Nanobody swaps against a bacterial ferredoxin-type protein

The site on this bacterial 4Fe-4S ferredoxin-type domain-containing protein posed a mixed chemical problem. Its strands presented nonpolar side chains to be covered and backbone groups needing hydrogen-bond partners, while the neighboring loops carried charges of both signs.

Target sequence: MAESLNKEKARRAASHPDRPGDRCRAEPGAFRPVVNRNRCEAKGDCVEVCPYQVFEVARIESADFEALSLRGKLKVLVHGRKTAYTPNAAQCQACGLCVVACPEKAIALVPAPAPG

Starting nanobody: DVQLVESGGGLVQAGGSLRVSCAASGRTDSIKAMGWFRQAPGKEREFVAAIITNNDFTYYADSVKGRFTISRDSAKNTVYLQMNSLKPEDTAVYYCAADPKNPGIIQESPEDYNYWGQGTQVTVSS

Structure prediction before any mutation:
């Protein structure tokens, strides 16, 4: 089930003193979020705060699970074998809400790959 | 105010390895990301790698992925760039940079970094 935007949580993230809002990149495709799956606990705050629906919490794929540290594997198993994915990363506008909303500090914004 | 000092540059043969270091001093608690840039003669300064200081996310330019590794020792406020499988085209002055503004964001453009070291020369001979 796709989670809808949580407007209250998004508003709190927008006012967060560590939000990178003074460096917000408005253009879609300039940046994309990256998830550290060893830190991610699949809590879904990123889904709840992203106005562009970049994120999805879903069952971890085998290759991603194999890439985890031993502790990361145990963490994912305890949290229902789920992690955050970014299927709509192209829609990211670098607002920084996901960075500050994640309680595990699992998300960073990186430059998007150049097209072709 | 933050001061950055690079060290570890030198001359190395192609295929070799070298580690450069960047020690930060001063208001180091203000630093949100640290990175490495390089500038070859006649070229613009280009991004090499960066690390976010609060969670150690790393990001690399495509030209160095798989060959270079950025790491950080938070106790020493020092960032390292381990350069393996070096090629003559890696020859450049390597600059350390620090971004005090953008928590959780990796920036590739030099204008987004406020603090810079003086650089350390890396020369890769064929």
């Amino acid at each position: 089930m796709a989670e809808s935007l949580n407007k209250e949580k998004a508003r709190r993230a927008a006012s967060h003193p560590d939000r990178p809002g003074d460096r917000c990149r408005a253009e879609p495709g300039a940046f994309r979020p990256v998830v550290n799956r060893n830190r991610c606990e699949a809590k879904g705050d990123c889904v709840e705060v992203c106005p562009y629906q970049v994120f999805e919490v879903a069952r971890i794929e085998s290759a991603d699970f194999e890439a985890l540290s031993l502790r990361g594997k145990l963490k994912v198993l305890v949290h229902g074998r789920k992690t955050a994915y970014t299927p709509n990363a192209a829609q990211c506008q670098a607002c920084g809400l996901c960075v500050v909303a994640c309680p595990e500090k699992a998300i960073a914004l990186v430059p998007a790959p150049a097209p072709g | 105010d933050v001061q950055l000092v690079e060290s570890g540059g030198g001359l190395v043969q192609a295929g070799g390895s070298l580690r450069v270091s960047c020690a930060a001093s001063g208001r180091t608690d203000s630093i949100k990301a640290m990175g490495w840039f390089r500038q070859a003669p006649g070229k613009e300064r280009e991004f090499v790698a960066a690390i976010i200081t609060n969670n150690d996310f790393t990001y690399y330019a495509d030209s160095v992925k798989g060959r270079f590794t950025i790491s950080r020792d938070s106790a020493k406020n020092t960032v390292y760039l381990q350069m393996n499988s070096l090629k003559p085209e890696d020859t450049a002055v390597y600059y350390c940079a620090a971004d005090p503004k953008n928590p959780g964001i990796i920036q590739e453009s030099p204008e987004d970094y406020n603090y810079w070291g003086q650089g350390t020369q890396v020369t890769v001979s064929s």

Every structure here was predicted, and every outcome was computed from those structures rather than measured. Numbering runs sequentially along each chain, not by an antibody scheme.

In the starting binder's CDR2, F57 lay across target V34, V35, N36, A106, I107 and A108, Y59 covered target V110 and P111, and N55 hydrogen-bonded to the backbone of target K105. In CDR3, G104 and I106 paired backbone to backbone with target L109, while I105 rested against target P20, F31 and L109. Each round applied swaps to the incumbent, the best binder so far.

In round 1, Y59V with I106T left the binder's predicted hold on the target far looser. Both original residues had covered target V110 and P111, and the variant could not be placed reliably. Smaller side chains probably covered that patch poorly, though the blame could not be divided.

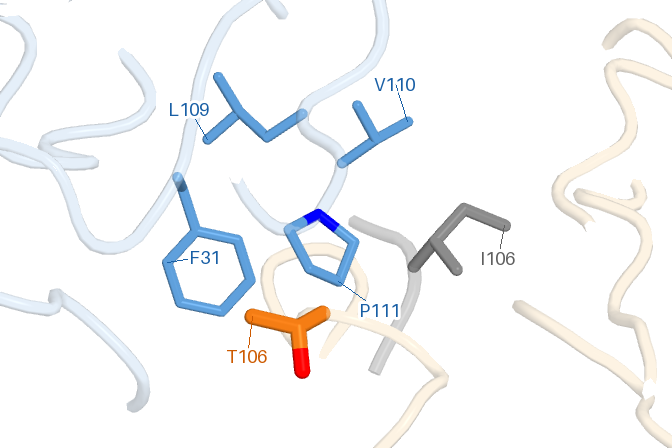
I106T laid onto the earlier pose near target F31, L109, V110 and P111, with the old side chain gray, the new one orange and target residues blue. Throughout, dashed lines are the polar contacts of just the one model drawn; the description keeps to bonds found in a majority of the models.

From what the model said in round 2, F57H likely diminished binding. The phenylalanine had spanned the largely nonpolar surface around target V34 and A108, and no dependable pose emerged with histidine. A smaller, more polar ring may have suited that surface less well.

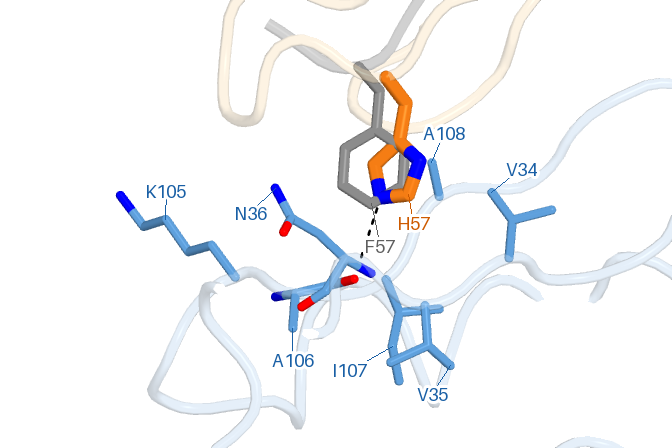
F57H beside target V34, V35, N36 and A108.

When F57Y and G104E were modeled in round 3, the complex was greatly destabilized. The swaps added a hydroxyl to the ring lying on target V34 and a charged side chain where the binder's backbone met target L109. Either could have been costly to bury, but the pose was too uncertain to tell.

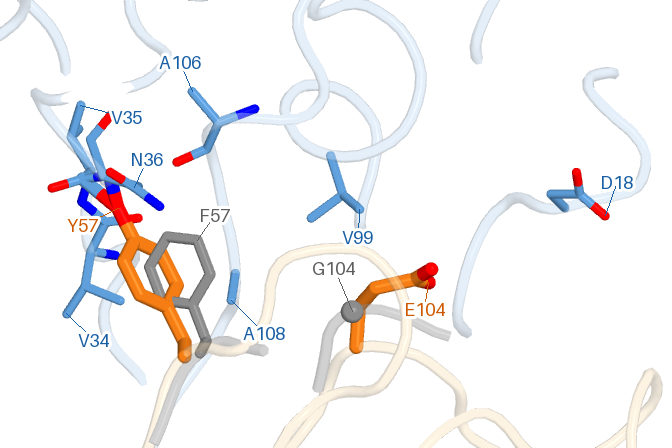
F57Y and G104E with target D18, V34, V99 and A108.

In round 4, N102P with I106S weakened predicted binding sharply. Binder N102 had made no lasting contact, whereas I106 had covered target V110 and P111. With no trustworthy pose, lost nonpolar bulk and a loop constrained by proline both remained plausible causes.

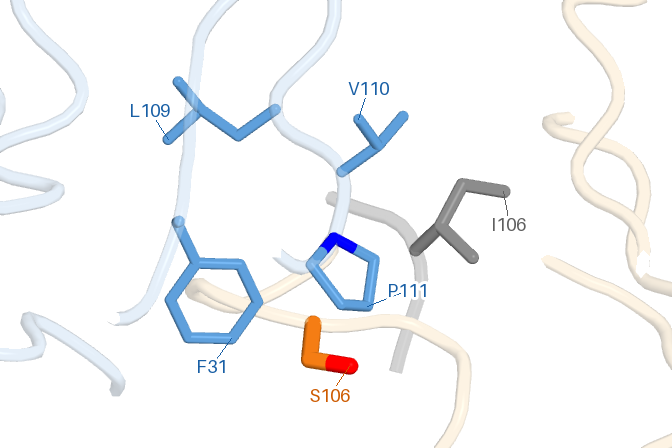
I106S laid onto the earlier pose, near target L109, V110 and P111.

My guess from the round 5 prediction was that Y59V with I105L weakened binding greatly. Valine removed the ring and hydroxyl that had met target P111, while leucine altered the branching against target P20, F31 and L109. The variant had no clear placement. Its resemblance to round 1 cast suspicion on Y59V without isolating it.

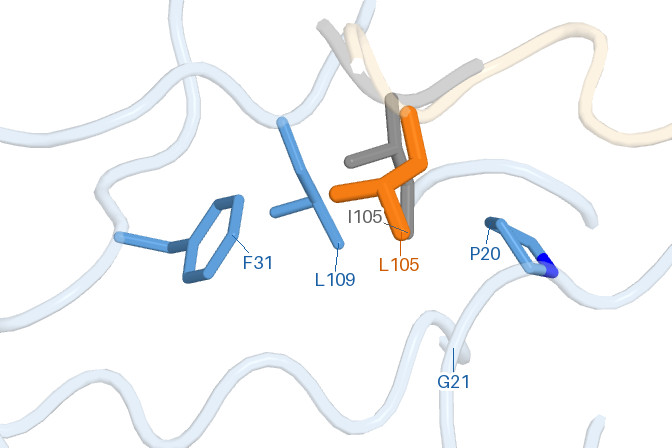
I105L among target P20, G21, F31 and L109.

Y59I with I105K, in round 6, left the modeled hold looser than the incumbent's. No reliable pose was found. Lysine brought charge to a position that had faced nonpolar target P20, F31 and L109, a probable mismatch, although the tyrosine was lost at the same time.

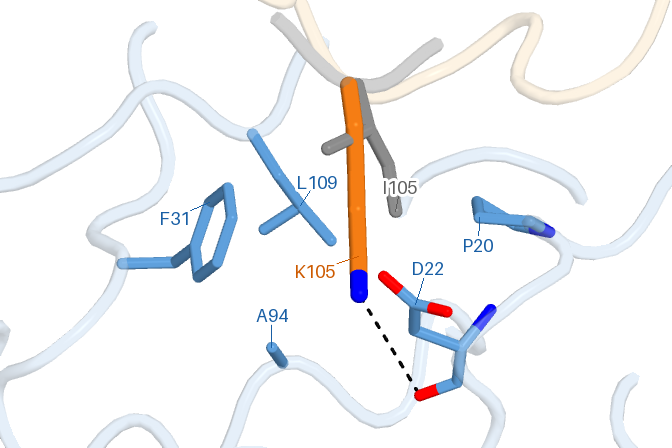
I105K near target P20, D22, F31 and L109.

According to the model, G104D in round 7 likely reduced binding. The glycine had hydrogen-bonded to the backbone of target L109, and the variant's placement was uncertain. Such a close approach may have left little room or water for a carboxylate.

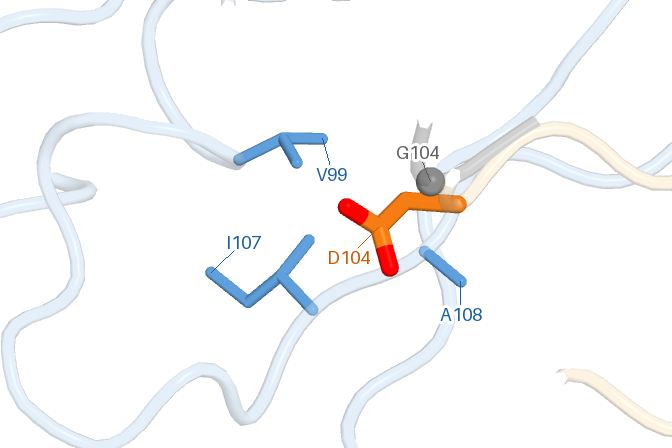
G104D beside target V99, I107 and A108.

Modeling Y59I with D112E in round 8 gave a destabilized complex. Binder D112 had no stable contact, so losing the tyrosine over target V110 and P111 seemed the likelier cause, though no firm pose confirmed it. The starting design remained the incumbent.

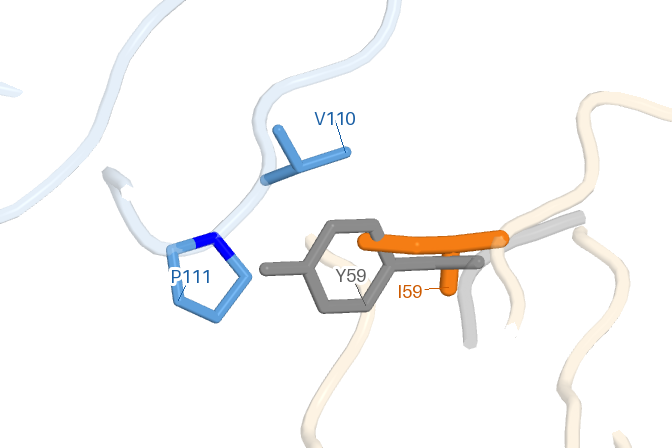
Y59I next to target V110 and P111.

In round 9, I52L strengthened predicted binding. Isoleucine had only grazed target A108, whereas leucine settled against it. Moving the branch one carbon outward apparently brought the same nonpolar bulk within better reach of the alanine's methyl group. I52L was carried forward.

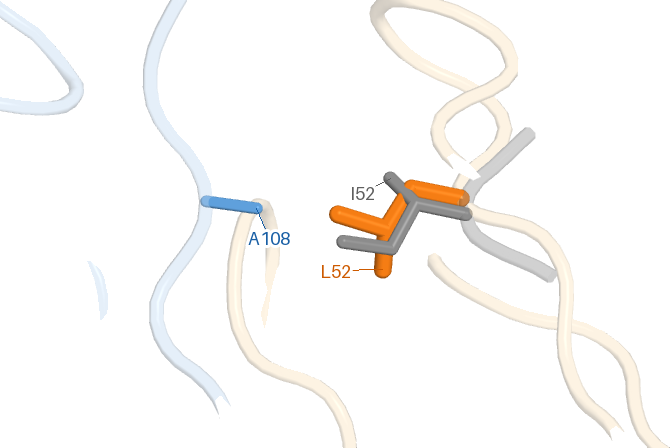
I52L beside target A108.

My reading of the round 10 prediction was that Y59F with P103E left binding about unchanged. Phenylalanine kept the contacts with target V110 and P111, and the incumbent's tyrosine already lacked its earlier hydrogen bond, suggesting that the ring mattered most. Glutamate gave up the proline's contact with target P20 and sat against the like-charged target D18, with no evident net cost for the pair. Neither swap was kept.

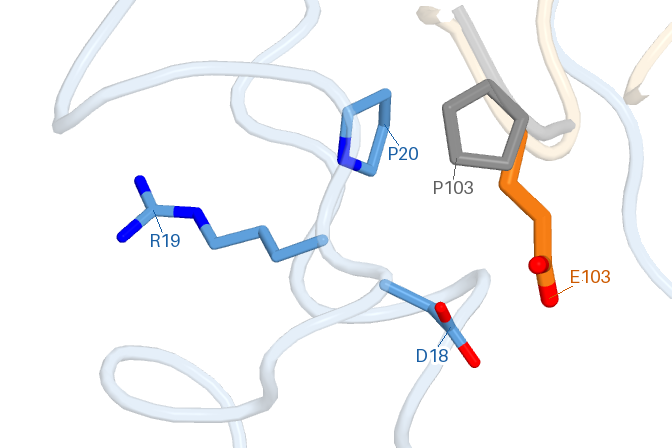
P103E near target D18, R19 and P20.

In round 11, Y59H with G104A loosened the computed hold. Histidine retained target V110 but lost P111, while alanine preserved the backbone bond to target L109 and reached target P20 and V99. The binder also shifted: its F57 traded target V110 for N36, A106 and I107, and its I106 came off target V110 and P111. The losses around that pair may have outweighed the gains.

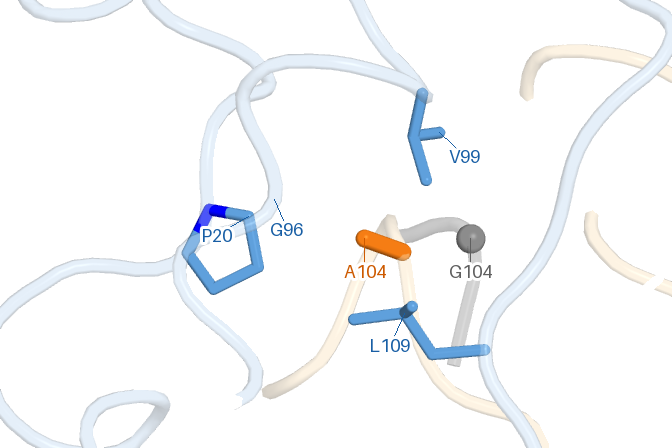
G104A among target P20, G96, V99 and L109.

From what the model said in round 12, N54E with F57I likely enhanced binding. Asparagine had only brushed target V99 and K105, but the longer glutamate lay against that lysine and formed a salt bridge. Isoleucine kept target V34 and A108, exchanging V110 for N36 and I107. Elsewhere, binder N55 gained a backbone hydrogen bond to target N36, and binder P103 left target P20. Charge pairing was an attractive explanation, but neither swap was tested alone. Both joined I52L in the incumbent.

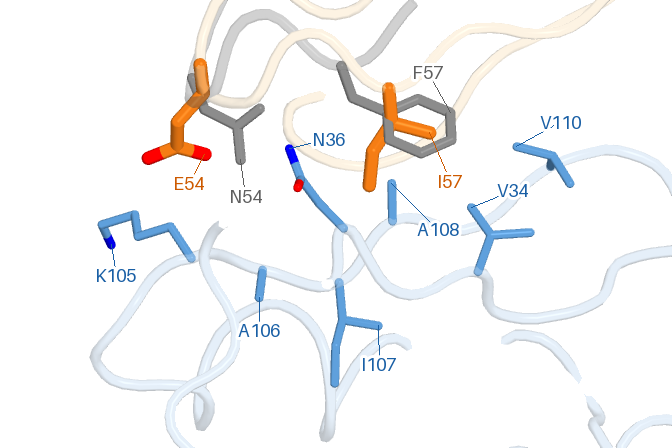
N54E and F57I with target V34, N36, K105, I107 and A108.

When N55Y and I57P were modeled in round 13, the complex was severely destabilized. Binder N55 had hydrogen-bonded to target N36 and K105 and leaned on R39, while binder I57 had covered the adjacent strands. No credible pose remained. Tyrosine may have crowded a polar junction, or proline may have distorted CDR2.

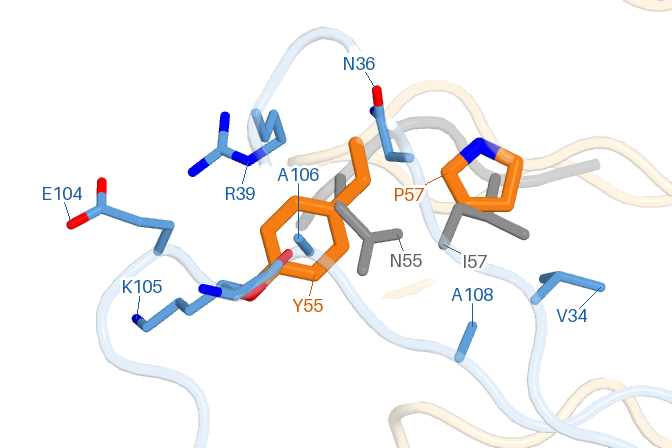
N55Y and I57P near target V34, N36, R39 and K105.

K101Q alone, in round 14, weakened predicted binding greatly. Neither side chain made a persistent target contact, and the only loss seen was binder P103 leaving target D18. The contacts did not explain so large an effect; an influence on loop shape or overall charge was possible.

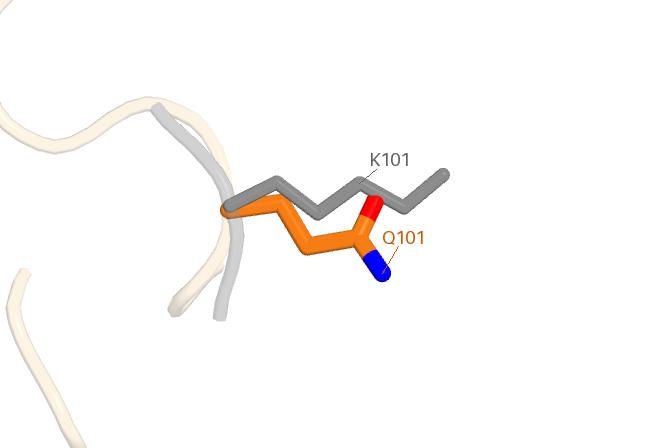
K101Q, with no target residue close enough to be drawn.

My guess from the round 15 model was that E54Y with I106W made binding much weaker. Tyrosine could not keep the salt bridge to target K105, and tryptophan may have been too bulky beside the backbone pairing with target L109. The pose was unresolved, and the two effects could not be separated.

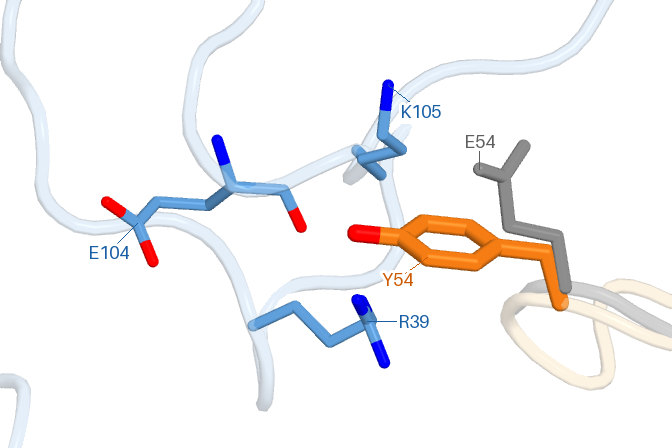
E54Y laid onto the earlier pose, near target R39, E104 and K105.

In round 16, L52V with N102H left the predicted hold tighter. By then the leucine only skimmed target A108, as did valine, so shortening it apparently sacrificed little. Binder position 102 had no steady contact before or after. Binder N55 gained a hydrogen bond to the backbone of target I107, suggesting an indirect adjustment that could not be assigned to either swap. Both were kept.

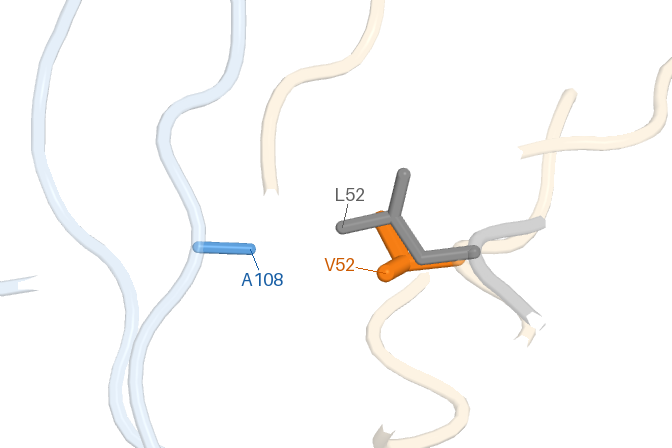
L52V beside target A108.

By the model's account, K101Q with Q107M in round 17 likely diminished binding a great deal. Binder Q107 had lightly touched target F31, and neither new side chain found a lasting partner. The pose moved, and binder N55 lost target R39. Given round 14, K101Q may have been enough to cause the drop.

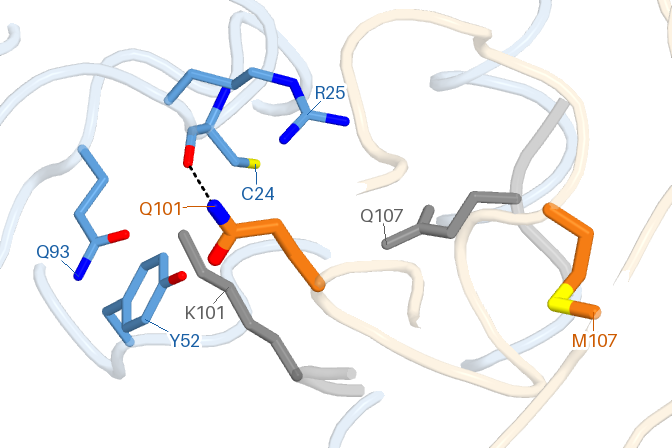
K101Q and Q107M, with the old binder laid onto the new pose, near target C24, R25, Y52 and Q93.

The round 16 design was the best overall. It differed from the start by I52V, N54E, F57I and N102H, had a confidently modeled interface, and was predicted to bind far better.

Final nanobody: DVQLVESGGGLVQAGGSLRVSCAASGRTDSIKAMGWFRQAPGKEREFVAAIVTENDITYYADSVKGRFTISRDSAKNTVYLQMNSLKPEDTAVYYCAADPKHPGIIQESPEDYNYWGQGTQVTVSS

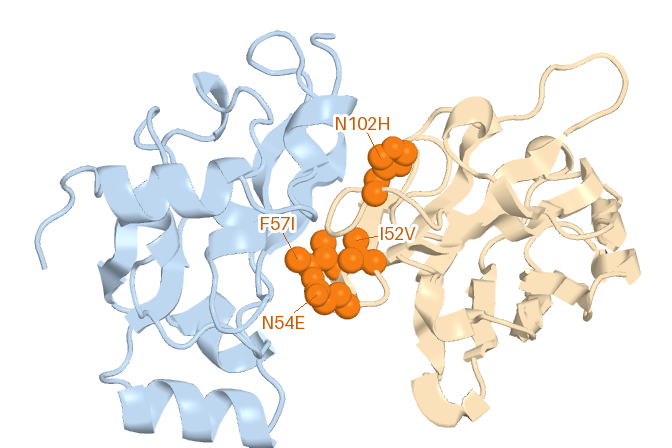
The final complex, with the target pale blue, the binder pale orange and side chains that differ from the start as orange spheres.

In CDR3, the predictions favored backbone pairing of binder G104 and I106 with target L109, supported by nonpolar side chains: I105 against target P20 and F31, and I106 against target P111. In CDR2, they favored an acid at 54 facing target K105, a compact hydrogen-bonding residue at 55, a hydrophobe such as isoleucine at 57 over target V34 and A108, and tyrosine or phenylalanine at 59 over target V110 and P111. The preferred aliphatic residue at binder 52 seemed to depend on its surroundings.

Single swaps argued against histidine at binder 57, aspartate at 104, and glutamine in place of K101, despite that lysine's lack of steady contact. Less directly, paired swaps argued against aliphatic residues at 59, charge at 105, small polar or very large residues at 106, proline at 57 or 102, and tyrosine at 54 or 55.